The starting design was an antibody Fv, with its heavy-chain CDR-H2 and CDR-H3 and light-chain CDR-L1 and CDR-L3 loops set against the bacterial UPF0434 protein IP80_09120. None of these antibodies was made or assayed; all structures and outcomes are computed.

Target: MSLDHRLIDLLVCPVCKGPLEMHRDAEQRPTALVCPADRLAFPLRDGIPVMLESEARPLDGPAAA

Starting design: VH: QVQLLQSGAELVRPGSSVKISCKASGYTFTDHHMHWVKQRPGQGLEWIGQINLKLDRTHYNGNFRDKATLTADKSSSTAYMHLSSLTSEDSAVYFCARDERPHLSLDYWGQGTLVTVSA VL: DIQMTQSPASLSVSVGETVTITCRASENKSYYFIWYQQKQGKSPQLLVYAASNLADGVPSRFSGSGSGTQYSLKINSLQSEDFGSYYCQHVYGGSLTFGAGTKLEIK

The two are predicted to dock like this:
Amino acid sequence: MSLDHRLIDLLVCPVCKGPLEMHRDAEQRPTALVCPADRLAFPLRDGIPVMLESEARPLDGPAAA
Amino acid sequence: QVQLLQSGAELVRPGSSVKISCKASGYTFTDHHMHWVKQRPGQGLEWIGQINLKLDRTHYNGNFRDKATLTADKSSSTAYMHLSSLTSEDSAVYFCARDERPHLSLDYWGQGTLVTVSA
Amino acid sequence: DIQMTQSPASLSVSVGETVTITCRASENKSYYFIWYQQKQGKSPQLLVYAASNLADGVPSRFSGSGSGTQYSLKINSLQSEDFGSYYCQHVYGGSLTFGAGTKLEIK
């Protein structure tokens, strides 16, 4: 199932409820839905968004001590 | 009565480093990210990066990844920015600013810290 | 990387005039589009968030609009305290990008 732009507008970050960005690779293929506010990447599995906090990947590394 | 109070002006030599502080008051320090912004004299605003104080994570503008290091001391509600290997291009006013999530607006700003790098 | 074009770079106007400042960027969410005012010698101040919402204490003569790739800040009936610089801000992936600024000067 391909992700429709209209469906993206209905999806929100499960953490902060803000809008999501579709991130794409160099060939414009969808790779993740990103919450800009929380800097979390939610995966696409077989083109289906997995909108679970437990499946999100943080985009940032740890701060320096 | 949110306040961000920055450390005073710095006059430093090329090749040295500087650490600027930003003390927050009037809100729960870890509920907001802290951002840093550069403004050269007579120039526009340039975003340096942010620190997520709840998760202890940082995100940098790529132009500053080898220049700036963001840290914080939660016990004193103070954010820090360390600038390394200073050149004349680093002479600027530096602001701290907190964000308002989820919109990522910078709703409160520090007064700015002037850094002058002189030979 | 998001490219931002803010125009005009400067504008010389009289009190009482209506001013429009524009920013053009790659398509994004208006939810993350922000405007700031910076008076001479001061820190920037938030004016507008989410493209069209006025921040607390901002006079109603200010308004923001836009979506997609084009956004505008309008100042109706300019007052003497409105002179200074104006910056848009765009967010992508949690990275902030400012427009180059518009300096608003007394004619």

Numbering is sequential along each chain. Heavy-chain Arg101 formed a salt bridge with target Asp38, while Leu104 rested on target Pro36 and Ala37. CDR-H2 reached target Arg39 and the C-terminal tail. Light-chain Tyr31 and Tyr32 lay against target Pro19, Tyr92 covered target Glu21 and His23, and the Gly93 backbone hydrogen-bonded to target Glu21 and Arg39. Each mutant was built on and compared with the best design so far, called the reference.

## Mutant 1

Heavy-chain Asp99Leu raised predicted affinity. The aspartate, in CDR-H3, had no stable contact, whereas leucine packed against target Ala37, a nonpolar partner that probably suited it better. The pose shifted: heavy-chain His33 gained a hydrogen bond to the Ala37 backbone, Arg101 settled on target Cys16 and Ala37, and CDR-H2 lost contacts with the tail. This mutant became the reference.

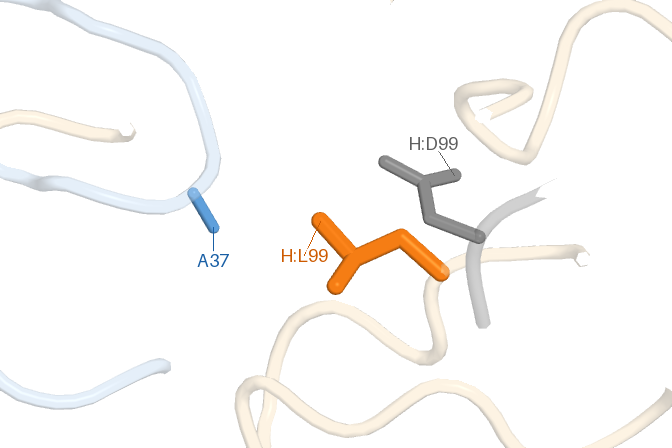
Heavy-chain Asp99Leu beside target Ala37, with the old side chain gray, the new one orange and target residues blue. Here and below, any dashes link polar atoms that lie close in one sampled model; the text goes by what most predictions agree on, which may be fewer bonds.

## Mutant 2

With heavy-chain Pro102Arg + Ser105Pro, predicted binding was reduced. Both residues at 102 only grazed the target near Pro19, and neither at 105 made a lasting contact. Heavy-chain Asn52 and Leu55 gained contacts with target Asp38, but Arg101 lost its salt bridge and packing. The new proline may have distorted CDR-H3.

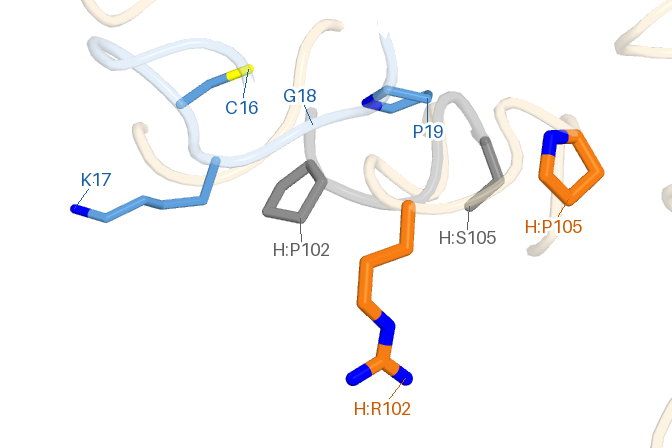
Heavy-chain Pro102Arg + Ser105Pro with target Cys16, Lys17, Gly18 and Pro19.

## Mutant 3

Heavy-chain Arg101Leu + light-chain Gly94Phe was far less likely to bind, by the model. Arg101 had engaged target Cys16, Ala37 and Asp38, while Gly94, in CDR-L3, had skimmed target Pro36 and Arg39. No reliable pose emerged, so the lost salt bridge and the added bulk could not be weighed separately.

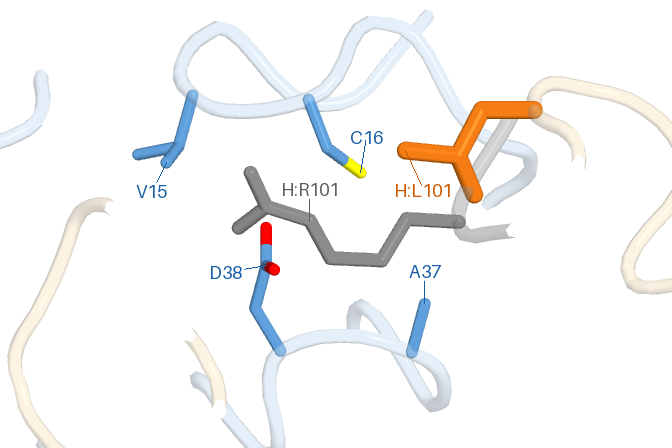
Heavy-chain Arg101Leu with target Val15, Cys16, Ala37 and Asp38.

## Mutant 4

Heavy-chain His33Asn + Pro102Arg was predicted to strengthen binding. Asn33, in CDR-H1, kept the hydrogen bond to the target Ala37 backbone but gave up histidine's packing on Asp38. Heavy-chain Asn52 now bonded to both target residues, and Leu55 packed on Asp38. The smaller amide may have helped CDR-H2 approach, although Arg102, still only brushing target Pro19, could have contributed indirectly. Both replacements entered the reference.

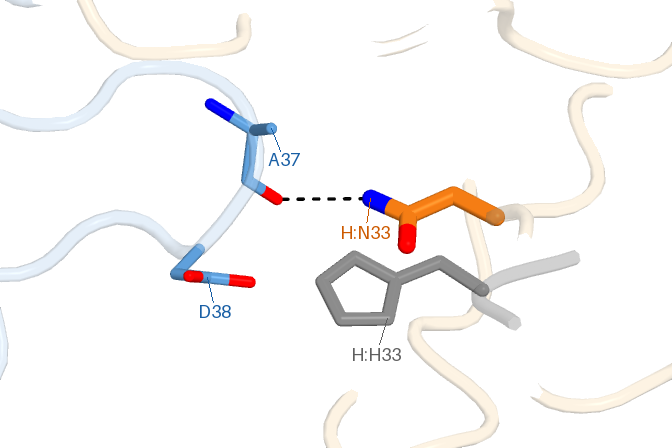
Heavy-chain His33Asn with target Ala37 and Asp38.

## Mutant 5

Predicted affinity fell sharply with heavy-chain Leu55Trp + Arg101Glu. Leu55 had packed on target Asp38, and Arg101 on Cys16 and Ala37. The mutant could not be placed with confidence. A carboxylate near Asp38 might have been repelled, or tryptophan might have been too large.

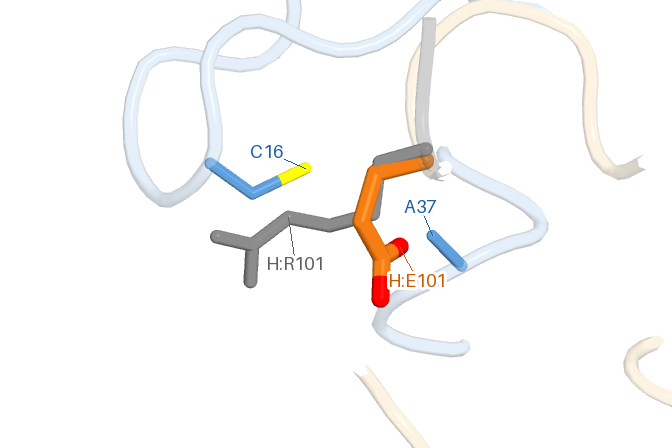
Heavy-chain Arg101Glu, laid onto the reference pose, with target Cys16 and Ala37.

## Mutant 6

Heavy-chain His32Tyr + Asn33His weakened predicted binding. Position 32 made no stable contact in either form. The restored His33 kept the bond to the target Ala37 backbone and also bonded to and packed on Asp38, but heavy-chain Asn52 and Leu55 lost their hold there. The extra contacts at 33 apparently did not repay those lost nearby.

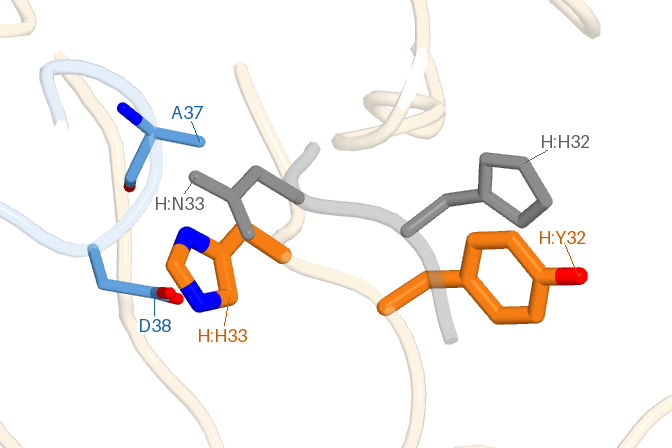
Heavy-chain His32Tyr + Asn33His with target Ala37 and Asp38.

## Mutant 7

Heavy-chain Leu104Thr + light-chain Tyr92Arg lowered predicted affinity. Leucine had spanned target Pro19, Pro36 and Ala37, whereas the shorter threonine reached only Pro36. Arg92 kept target His23 but lost Glu21, despite their opposite charges. Thinner packing at either site could explain the result.

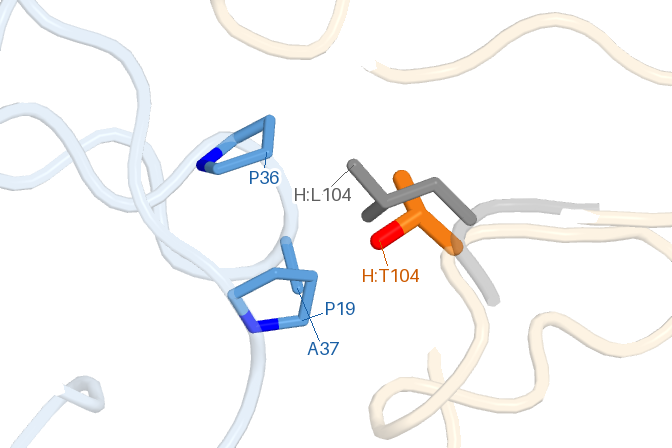
Heavy-chain Leu104Thr with target Pro19, Pro36 and Ala37.

## Mutant 8

For light-chain Tyr92Arg + Gly94Asp, predicted binding was greatly reduced. Arg92 retained tyrosine's packing on target Glu21 and His23 and added a hydrogen bond to His23. Asp94 merely skirted target Arg39 and Leu59, forming no salt bridge. Heavy-chain Asn52 and Arg57 lost their bonds to the target backbone at Ala37 and Asp38, suggesting that the disturbance spread beyond CDR-L3.

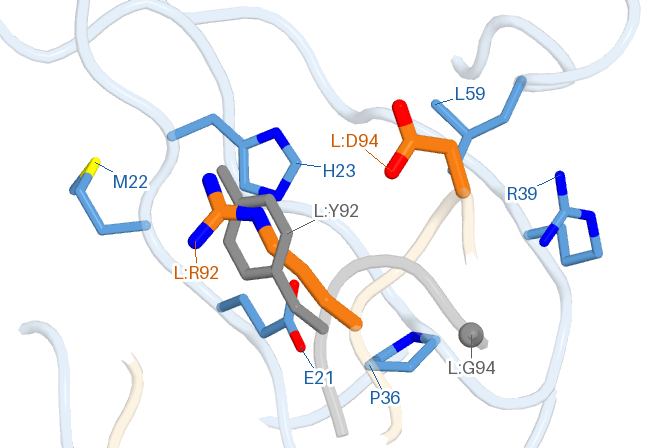
Light-chain Tyr92Arg + Gly94Asp with target Glu21, Met22, His23, Pro36, Arg39 and Leu59.

## Mutant 9

The model rated heavy-chain Leu55His + Arg102Ile less likely to bind. His55 added a hydrogen bond to leucine's packing on target Asp38, but heavy-chain Asn52 lost its own bond to that residue, so one donor may simply have displaced another. Ile102 stayed peripheral, like the arginine, and heavy-chain Arg101 slipped off target Ala37.

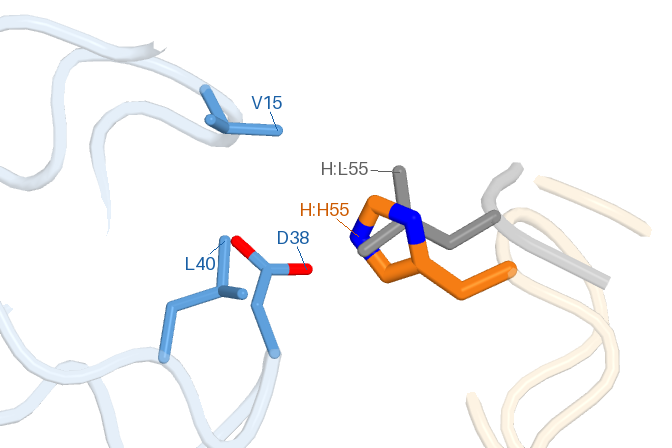
Heavy-chain Leu55His with target Val15, Asp38 and Leu40.

## Mutant 10

Light-chain Tyr31His + Gly94Val caused a large fall in predicted affinity. In the reference, Tyr31 hydrogen-bonded to target Asp9, and Gly94 lay lightly against target Pro36 and Arg39. Shortening the first and enlarging the second left no dependable pose, and thus no new contacts to interpret.

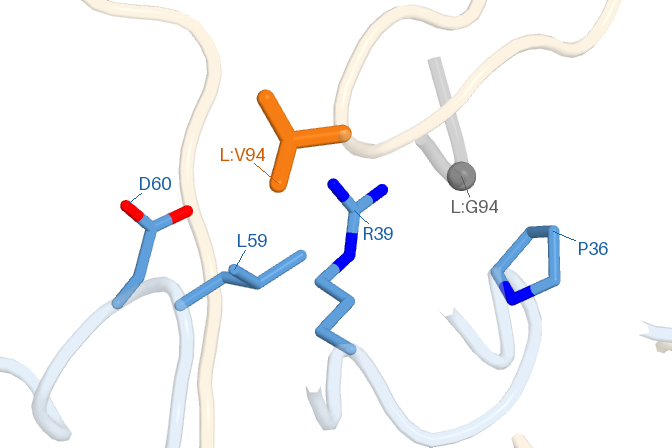
Light-chain Gly94Val with target Pro36, Arg39, Leu59 and Asp60.

## Mutant 11

Heavy-chain Leu104Phe + light-chain Tyr31Gln was predicted to weaken binding. Phenylalanine covered target Pro19, Pro36 and Ala37, as leucine had. Gln31 lost the bond to target Asp9 and found no other partner. This was the visible cost, though a poorer fit of the ring at 104 remained possible.

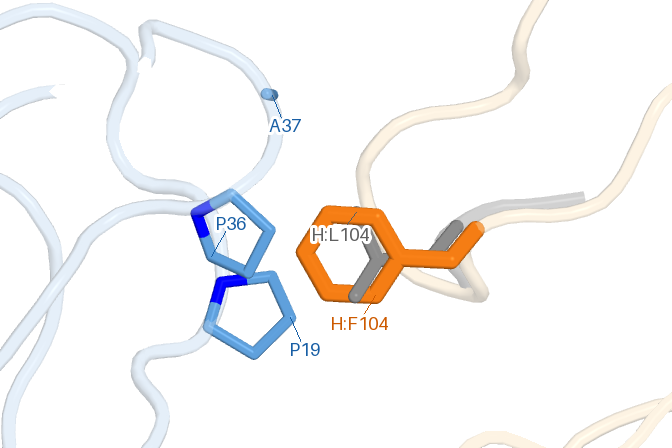
Heavy-chain Leu104Phe with target Pro19, Pro36 and Ala37.

## Mutant 12

Predicted affinity fell with heavy-chain Arg101Tyr + light-chain Tyr92Ser. Tyr101 preserved the packing on target Cys16 and Ala37, but the small Ser92 left target His23 and scarcely reached Glu21. Heavy-chain Asn52 also lost its bond to the Ala37 backbone. Losing the ring at 92 was one plausible cause.

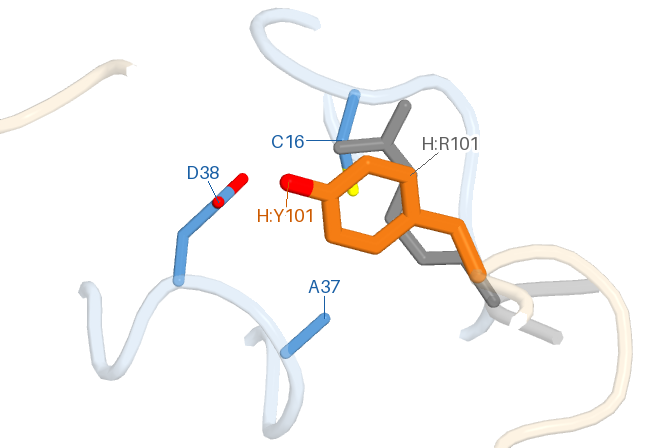
Heavy-chain Arg101Tyr with target Cys16, Ala37 and Asp38.

## Mutant 13

Light-chain Tyr31Asn + Gly94Ala was much less likely to bind, by the model. Asn31 lost the bond to target Asp9. Ala94 packed on target Pro36 and Arg39 more fully than glycine, yet heavy-chain Asn52 and Arg57 again lost their bonds to the target backbone. Even a methyl group may have altered the seating of the Fv.

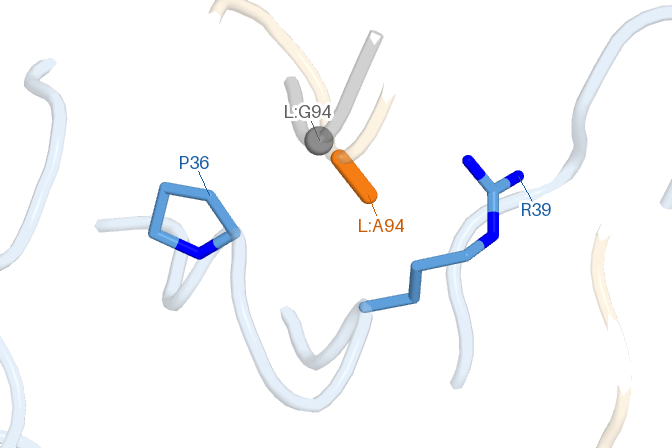
Light-chain Gly94Ala with target Pro36 and Arg39.

## Mutant 14

Light-chain Gly94Val alone reduced predicted binding. Where glycine had made only glancing contact, valine packed on target Arg39 and Leu59 and bonded to Arg39 through its backbone. However, heavy-chain Asn52, Arg57 and His59 lost hydrogen bonds to target Ala37, Asp38 and Arg39, respectively. A side chain at 94 therefore seemed to gain local contact at the expense of CDR-H2. The larger fall in mutant 10 suggested that Tyr31His had carried an additional cost.

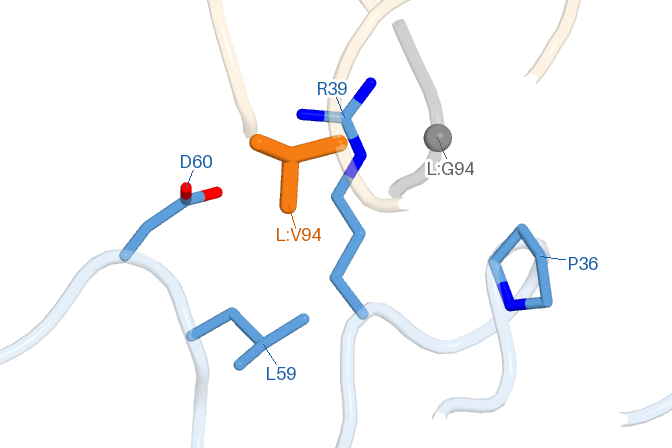
Light-chain Gly94Val with target Pro36, Arg39, Leu59 and Asp60.

## Mutant 15

With heavy-chain Arg101Val + light-chain Tyr32Gln, predicted affinity rose. Valine packed on target Cys16 and Ala37 as arginine had, and heavy-chain Leu55 gained target Leu40. Arg101 no longer had its salt bridge in the reference, so a compact nonpolar residue may have sufficed. Gln32 gave up tyrosine's bond to the target Leu20 backbone and most of its contact with Pro19. The contacts did not fully explain the gain, and neither replacement could be credited alone. Both were carried forward.

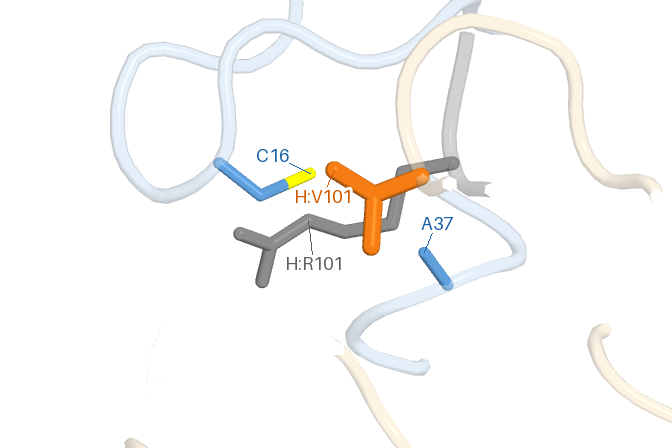
Heavy-chain Arg101Val with target Cys16 and Ala37.

## Mutant 16

Light-chain Tyr92Trp left predicted binding essentially unchanged. Tryptophan lay on target Glu21 and His23 just as tyrosine had, suggesting that either aromatic ring served this surface. The reference kept tyrosine.

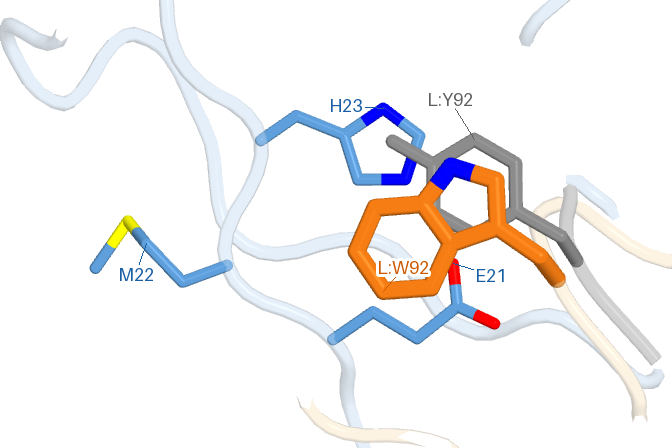
Light-chain Tyr92Trp with target Glu21, Met22 and His23.

## Mutant 17

Heavy-chain Glu100Asp + light-chain Ser95Glu made little difference to predicted affinity. Neither acid at 100 held a contact. Ser95 had none either, and Glu95 only brushed target Arg39 without forming a salt bridge. The reference was retained.

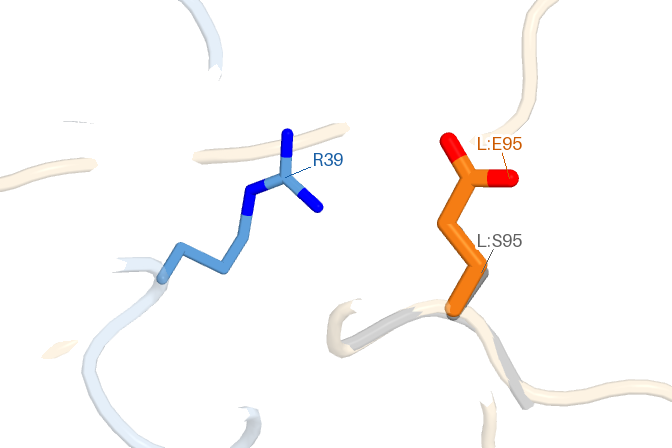
Light-chain Ser95Glu with target Arg39.

## Mutant 18

Heavy-chain Leu55Phe + Leu104Arg was predicted to weaken binding greatly. Phe55 kept leucine's contacts with target Asp38 and Leu40 and added Val15. Arg104 kept target Pro19 and Pro36 but lost Ala37. Placing a charge on this nonpolar patch was probably costly, although the effect of Phe55 was not isolated.

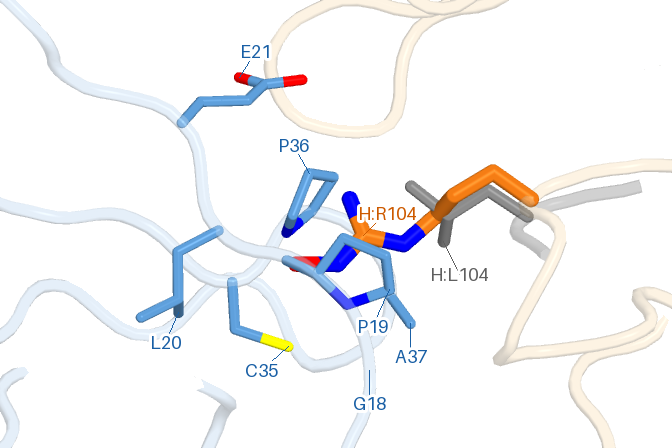
Heavy-chain Leu104Arg with target Gly18, Pro19, Leu20, Glu21, Cys35, Pro36 and Ala37.

## The resulting design

Mutant 15 was the best overall, combining heavy-chain His33Asn + Asp99Leu + Arg101Val + Pro102Arg with light-chain Tyr32Gln. Its predicted binding was far better than that of the starting design, and its interface was modelled with moderate confidence.

Final design: VH: QVQLLQSGAELVRPGSSVKISCKASGYTFTDHNMHWVKQRPGQGLEWIGQINLKLDRTHYNGNFRDKATLTADKSSSTAYMHLSSLTSEDSAVYFCARLEVRHLSLDYWGQGTLVTVSA VL: DIQMTQSPASLSVSVGETVTITCRASENKSYQFIWYQQKQGKSPQLLVYAASNLADGVPSRFSGSGSGTQYSLKINSLQSEDFGSYYCQHVYGGSLTFGAGTKLEIK

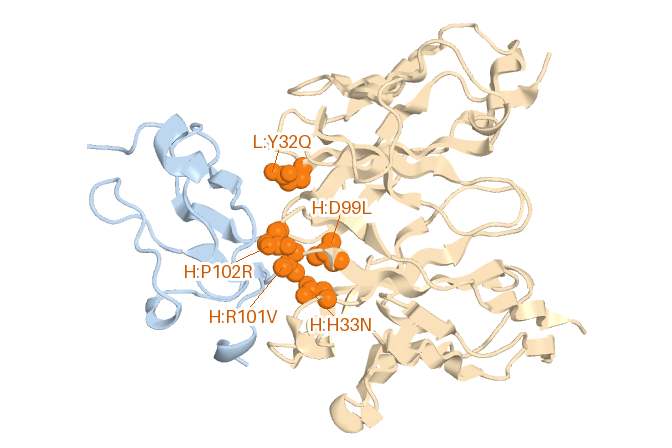
The final complex, with the target pale blue, the binder pale orange and side chains that differ from the start as orange spheres.

The predictions favored nonpolar heavy-chain Leu99, Val101 and Leu104 over target Cys16, Pro19, Pro36 and Ala37. Beside this patch, they favored hydrogen bonds from heavy-chain Asn33, Asn52, Arg57 and His59 to target Ala37, Asp38 and Arg39, with Leu55 packing on Asp38 and Leu40. In the light chain, they favored an aromatic residue at 92 over target Glu21 and His23, backbone hydrogen bonds from Gly93, and glycine at 94.

The clearest things to avoid were a side chain at light-chain 94 and new contacts that displaced the CDR-H2 hydrogen bonds. Replacing light-chain Tyr31 or heavy-chain Leu55 or Leu104, or putting an acid at heavy-chain 101, was also disfavored, though these changes were examined only in pairs.